Student: The target is an alpha/beta hydrolase domain-containing protein from Actinomycetes: MDSTRLTADLQNQRSVTVNAAKTTSPVVEVAGPIPVTAESGKPFGGAESPVGLSEPPVSDLLRDHDYVEEEFFVSGAVDGRPYTTSLLIRRPTDAARFSGLVALEPVHVQGALALWQTCHPAILMGGHIWVTVGSQLAAVEGPIKVSNPGRYASLHVPSAPASEESFAALLEWQQSDDANPPRSLFAIDAISNEIMTQVGVLLKAGSNDGPLPGFTVEHLIMGGASQTGMATLNYINAAHAHARLLDEKPVYDGFLPMATPGWAPVTGGDAAVVHVFTEGDLVLFGAIGPGGNTAARPDNDTADDRYR

The starting design is a 72-residue minibinder: QLTEKQKEIIEEQNILMDLEFEIGEALIENKRNPDASPEEQEEIKKLIKEFLKRSKPFNELIEEYIEEEEEQ

Folding the sequences together gives this model.
Amino acid sequence: MDSTRLTADLQNQRSVTVNAAKTTSPVVEVAGPIPVTAESGKPFGGAESPVGLSEPPVSDLLRDHDYVEEEFFVSGAVDGRPYTTSLLIRRPTDAARFSGLVALEPVHVQGALALWQTCHPAILMGGHIWVTVGSQLAAVEGPIKVSNPGRYASLHVPSAPASEESFAALLEWQQSDDANPPRSLFAIDAISNEIMTQVGVLLKAGSNDGPLPGFTVEHLIMGGASQTGMATLNYINAAHAHARLLDEKPVYDGFLPMATPGWAPVTGGDAAVVHVFTEGDLVLFGAIGPGGNTAARPDNDTADDRYR
Amino acid sequence: QLTEKQKEIIEEQNILMDLEFEIGEALIENKRNPDASPEEQEEIKKLIKEFLKRSKPFNELIEEYIEEEEEQ
């Protein structure tokens, strides 16, 4: 990484986000875009429509909306344990069409990209950037590598085994006055949560050496459905309070947990949360960006609206 | 297509994740409820014991799988 370019990028980003990235996260190294050739093959989660009777292939959707797909490999460390994983991006070709909103989803452990599948009409029409990250060990070692073993041979995510000590800390926290839990309520997800934080910081930094050169990221949301809806809720409850930029602003500005059981309230949050239980709640995804004509209002930062 | 070992890893991770969510939900509910009983605390500890018992063979499965992939 060229230190001169990094310094210029800090000045262009109002100097607040890059310092947080360098302080709270190990250096995240970015490789790519990874070529799509006959030998390297396609990224996972590419065009999927087998017949196109009801939905065109992803490649047709991207072409028709003047979008491109690029894949990067990102490398960093969590508690000194290295990882390298996939970052797949679908973005407007022209930065002038970019809304300033990035929607990020972890790859589902079974390989689904449910945020794209549910929300791509709003993403494409709104000029939003969509990103997915191989933050979960089982997603990387299973569906991602299976889709293209040669392309993904170098990917790895460490395992973080649960311990009696980590649960003892949670039991102690439960009896304390501290409203914020330890870094993770879930020992298995601690690695995944930190990877999502480090990628979020990377995307907000907007470095010309990063995966989104020339794009200014104003808002970052995390979303998912079913298993990744639960992963999103876990991030909200355990990681979000600790995921801070140097200016103390949150890394993620909003969350879209979808098609997951109703459960634990959001605590201490300073980000908008839309929990989608029904079709009506999907309309709010389009309103998170600028200029929605319906309730594009921040929710309160408490869980007063948690159940019907 | 996924191998049998990959399917086992995904299935077991889902089970452990569901159990972890149950523990987290109970912890949060008890912290918010000043009338939480000793019985509810014992239920959480029981869930934690089940999680730890189940997670050990899962971690061994993961380590074995990763090592086999590196040998290829």

Where do they meet?

Tutor: Two binder helices cover a hydrophobic surface that includes target V109, F167, L171, F186, I188 and W263, with polar target residues such as E141 and Q174 alongside. All structures and binding effects here are computed rather than measured.

Student: What do the binder mutations F21L and I48Y do?

Tutor: Predicted binding is far weaker. Originally, F21 rests against target F186, M230 and W263, and I48 against target F167 and L171. The new design cannot be placed reliably, so contacts offer no explanation. We keep the starting design as the parent sequence.

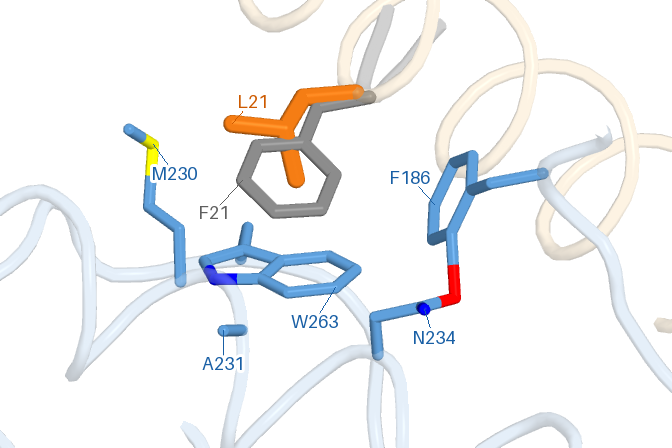
F21L overlaid on the earlier pose near target F186, M230 and W263, with the old side chain gray, the new one orange and target residues blue. Throughout, dashed lines are the polar contacts of just the one model drawn; only those that persist from model to model count as bonds in the text.

Student: What about F21Y with N30D?

Tutor: That design is predicted to bind worse and is dropped. It adds a hydroxyl among hydrophobic neighbors and a charge where N30 meets target Q174. Either might be costly, but its pose is too uncertain to tell.

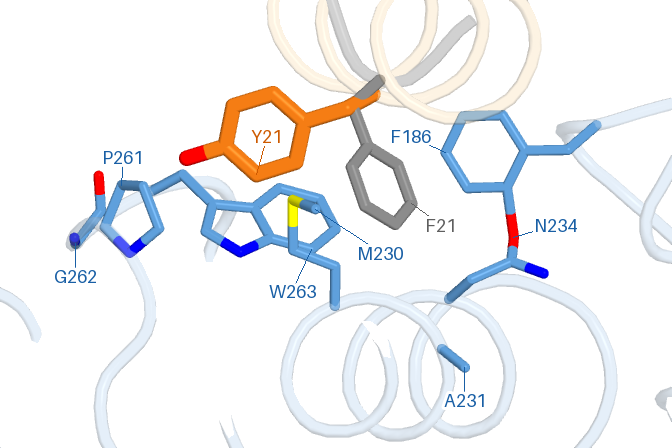
F21Y overlaid on the earlier pose near target F186, M230 and W263.

Student: And Q13I with I66R?

Tutor: Predicted binding is stronger, making this the parent sequence. I13 keeps glutamine's contact with target V109 and adds A138, both plausible partners for a nonpolar side chain. Where I66 only grazes target L137, R66 forms a salt bridge with target E141 and a hydrogen bond to the V157 backbone, despite the positive K145 nearby. The binder also shifts, its N14 bonding to target Q110 and its L2 losing contacts, so the credit cannot be divided.

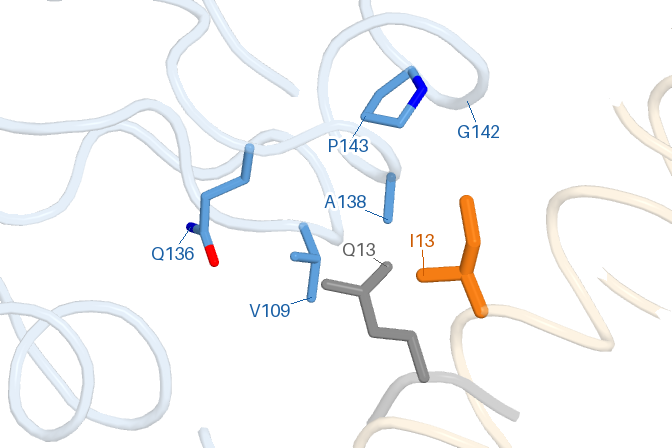
Q13I beside target V109 and A138.

Student: How do M17L, I62R and R66K fare?

Tutor: They are predicted to diminish binding and are discarded. L17 adds target F186 to methionine's contacts, and R62 reaches target L137 as well as E141. K66, however, has no stable partner, and losing arginine's salt bridge and hydrogen bond may outweigh those gains.

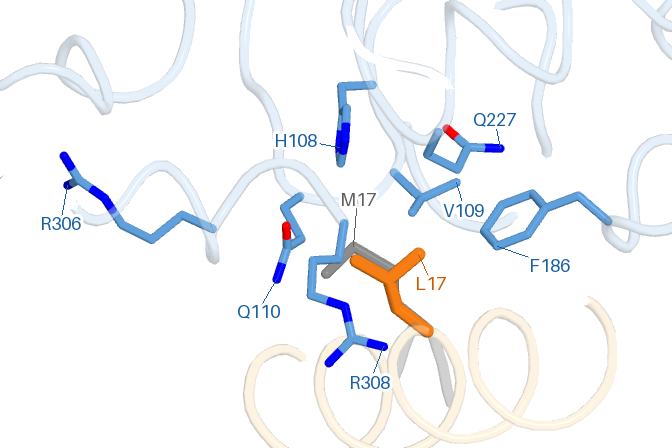
M17L among target V109, Q110, F186 and Q227.

Student: What happens with F51Y and N59Q?

Tutor: Predicted binding is about the same, so the parent sequence stays. Y51 retains target A162 and F167 but loses I188. Q59, like asparagine, hydrogen-bonds to target S159 and lies against P161.

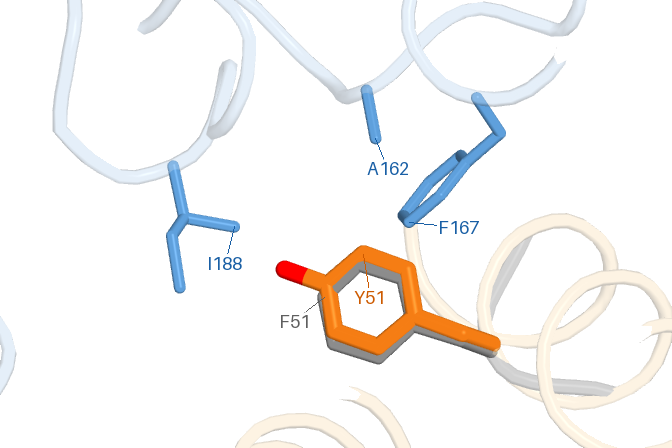
F51Y beside target A162, F167 and I188.

Student: And L2F with A26S?

Tutor: Predicted binding is weaker, and neither is kept. F2 meets target V146 more fully than leucine does, while position 26 only brushes target Q174 either way. These contacts do not explain the decline.

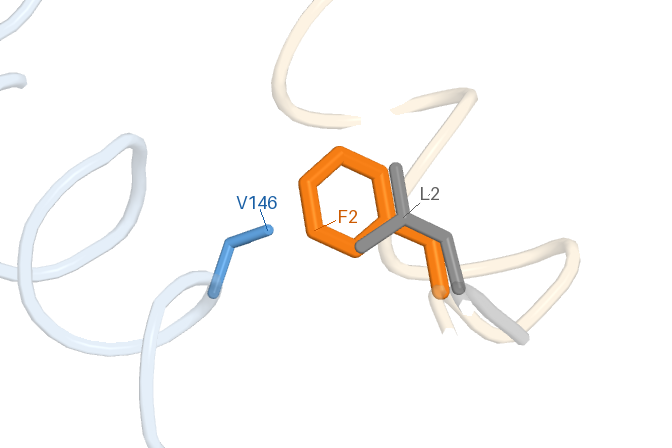
L2F beside target V146.

Student: What do I28F and N59H do?

Tutor: They are predicted to boost binding greatly, and both enter the parent sequence. F28 lies against target G262 and W263, as isoleucine does. H59 preserves the hydrogen bond to target S159 and the contact with P161, and now also packs against S159. The rings may cover the same partners more fully, though neither mutation is tested alone.

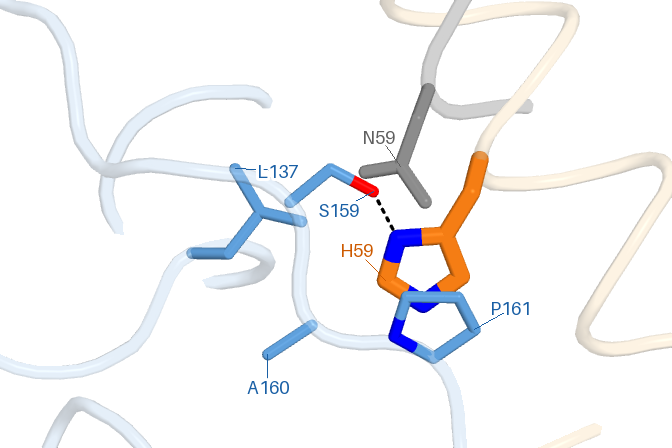
N59H beside target S159 and P161.

Student: How about I10L, F51Y and E69L?

Tutor: This design is predicted to bind better, and all three carry forward. L10 keeps isoleucine's contacts with target G142, P143 and V146. Y51 touches target I188 as well as F167 this time. Where E69 skims target K145, L69 settles on target A153. That nonpolar contact may help, particularly as the earlier design containing F51Y is neutral.

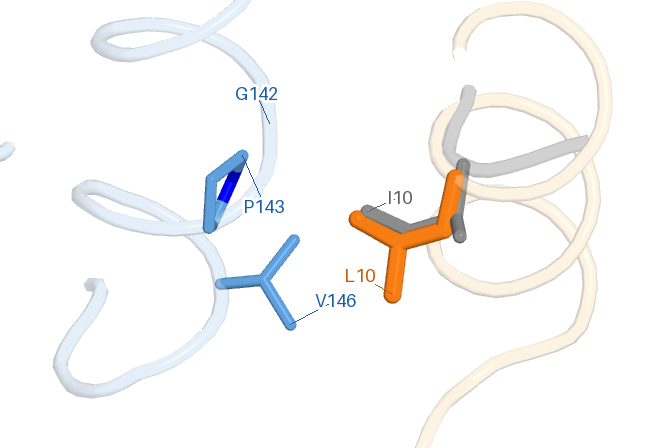
I10L beside target G142, P143 and V146.

Student: What comes of F21L with G24I?

Tutor: Predicted binding is essentially unchanged, so neither is adopted. In this parent sequence, F21 sits against target S226, Q227 and P261, whereas L21 meets M230. I24 reaches target M230 and W263 from a position where glycine offers little, perhaps compensating for the lost ring.

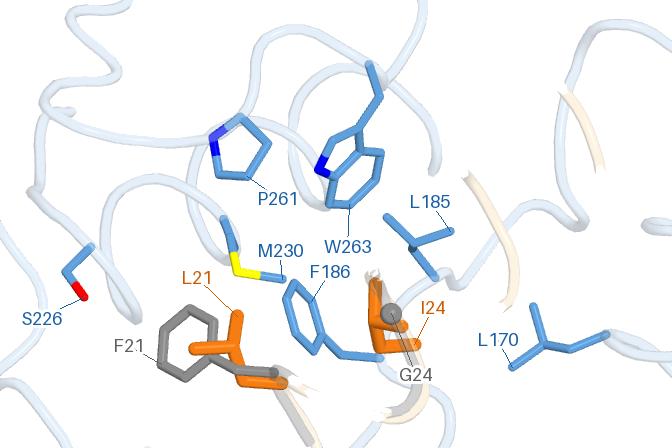
F21L and G24I near target S226, M230, P261 and W263.

Student: And S55W with L69M?

Tutor: The pair is predicted to diminish binding and is set aside. W55 reaches target A162, where serine only grazes P161, but M69 gives up target A153. Binder H59 also loses target P161, and binder R66 its backbone hydrogen bond. The bulky tryptophan may unsettle the second helix.

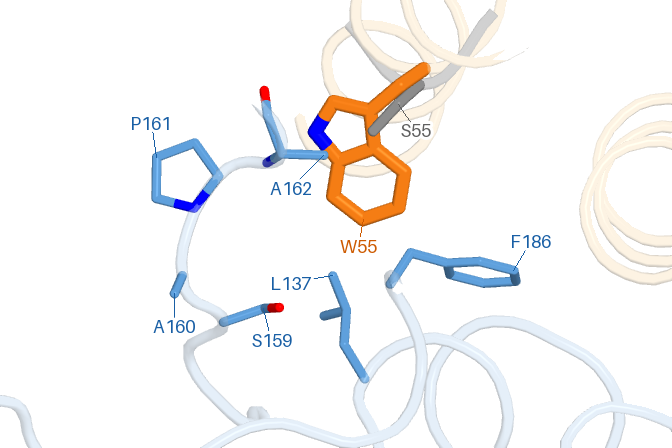
S55W near target P161 and A162.

Student: What about I13E and F21V?

Tutor: Predicted binding is far weaker, so the parent sequence stands. E13 loses target A138 and, although it hydrogen-bonds to target Q227, approaches the negative D189. V21 trades the ring's partners for target L233. The binder shifts, pulling its L10 off target G142 and P143. Charge repulsion and lost packing could both contribute.

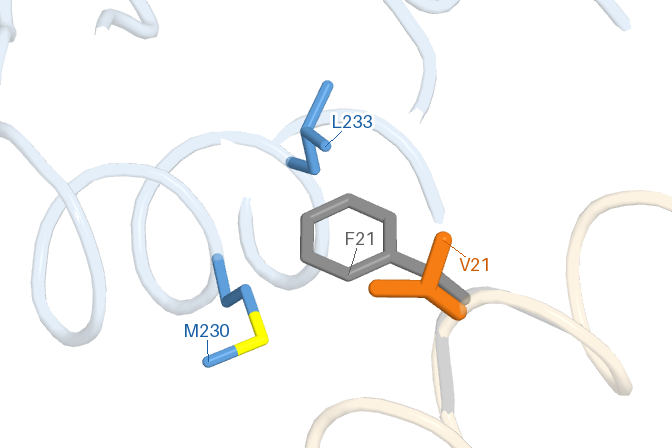
F21V near target M230 and L233, with the old binder overlaid on the new pose.

Student: How do Q6L and F28Y fare?

Tutor: The design is predicted to bind far worse and is dropped. Position 6 still touches target V146, and Y28 keeps F28's current partners, target W173, L185 and W263. Binder I23 and L69 lose target F186 and A153, respectively. Burying a hydroxyl might be costly, but the contacts do not clearly explain so large a decline.

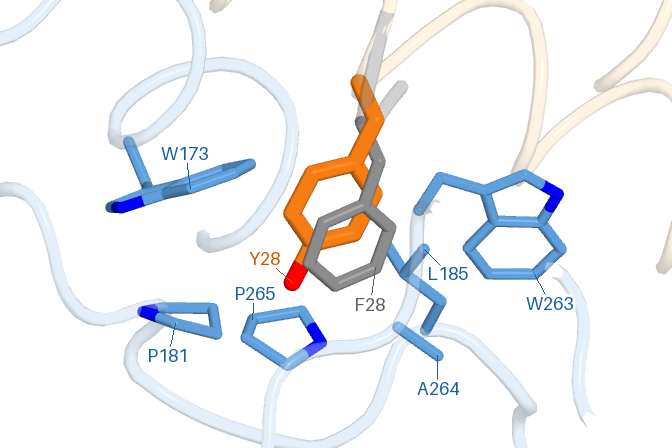
F28Y among target W173, L185 and W263.

Student: What do N14Y, L52F and R66K do?

Tutor: Predicted binding is weaker, and none is retained. Y14 exchanges the hydrogen bond to target Q110 for contact with R308. F52 adds target A162 to S163, E164 and F167. K66 keeps the salt bridge to target E141 but loses the V157 backbone bond. Both designs with lysine lack that bond, suggesting that arginine's broader hydrogen-bonding group matters.

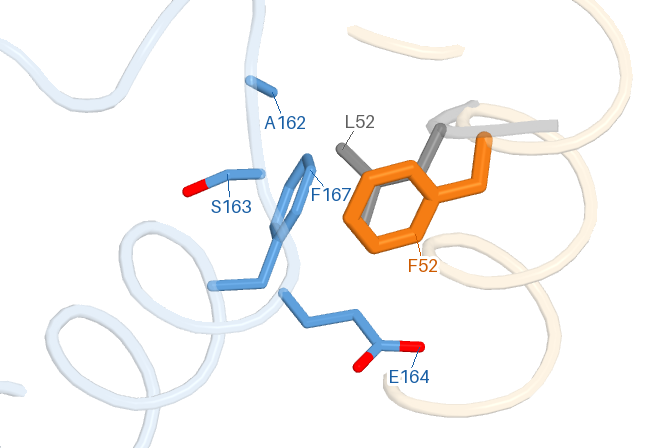
L52F beside target A162, S163, E164 and F167.

Student: And F21H with L27M?

Tutor: Predicted binding holds about level, and the parent sequence stays. H21 leaves phenylalanine's partners for target M230. M27 keeps target L170 and Q174, adds L171, and hydrogen-bonds to Q174 through its own backbone. Gains and losses may cancel.

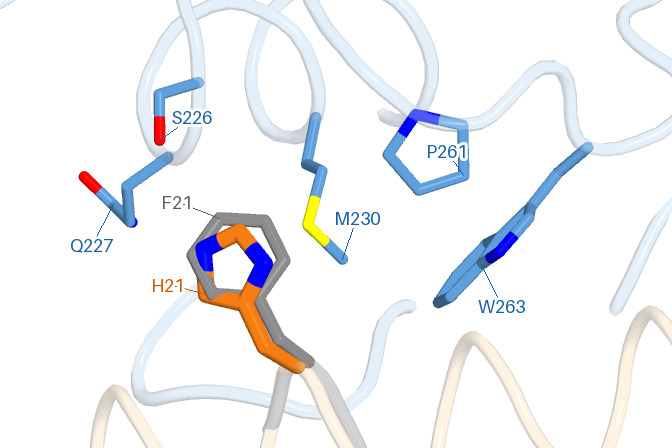
F21H near target S226, Q227, M230 and P261.

Student: What happens with N30S and Q41L?

Tutor: There is little change in predicted binding, so neither carries forward. S30 adds hydrogen bonds to target Q174, which asparagine simply touches, while L41 gives up glutamine's bond to that same residue. This looks like an even trade.

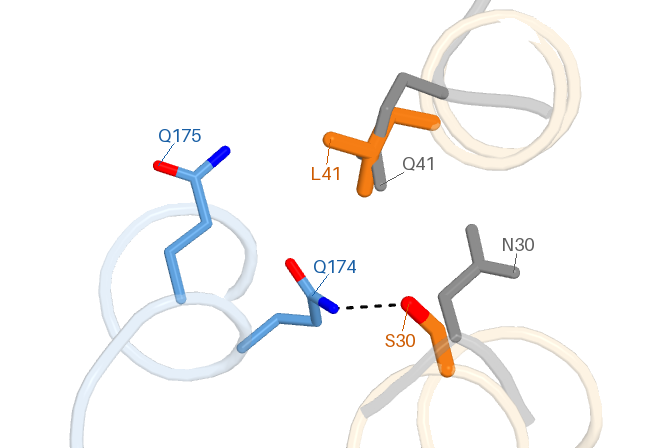
Q41L and N30S beside target Q174 and Q175.

Student: How about E20W, N30Y and I48V?

Tutor: They are predicted to diminish binding sharply and are discarded. In the parent sequence, E20 lies against target F186 and I188, N30 against target Q174, and I48 against target F167 and L171. Two large rings might crowd the interface, but no dependable pose emerges to show it.

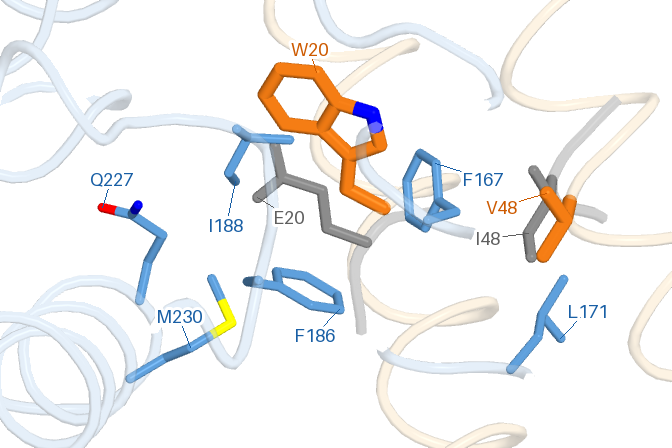
E20W and I48V overlaid on the earlier pose near target F167, L171, F186 and I188.

Student: Which design comes out best overall?

Tutor: The one carrying I10L, Q13I, I28F, F51Y, N59H, I66R and E69L. Its interface is confidently modelled, and it is predicted to bind far better than the start: QLTEKQKEILEEINILMDLEFEIGEALFENKRNPDASPEEQEEIKKLIKEYLKRSKPFHELIEEYREELEEQ

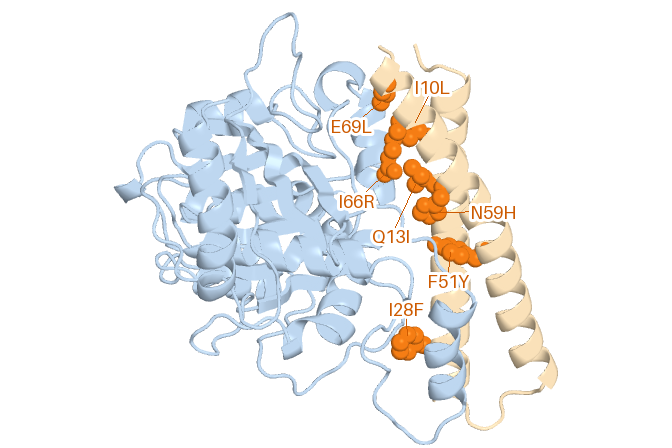
The final complex, with the target pale blue, the binder pale orange and side chains that differ from the start as orange spheres.

Student: So what does this target want from a binder?

Tutor: On the binder's first helix, the predictions favor nonpolar side chains: L10 against target P143 and V146, I13 against target V109 and A138, and F28 among target W173, L185 and W263. Binder N14 adds a hydrogen bond to target Q110, and binder K31 bonds to the target backbone around W173. Position 21 keeps phenylalanine, though leucine and histidine are each tolerated alongside a mutation that adds contacts.

On the second helix, they favor I48, Y51 and L52 around target F167, histidine at 59 to bond with target S159, and leucine at 69 against target A153. Arginine at 66 engages both target E141 and the V157 backbone.

The predictions disfavor designs with a negative charge at 13, tyrosine at 28, lysine at 66, or tryptophan at 20 or 55. Because the mutations come in groups, each of these preferences remains an inference.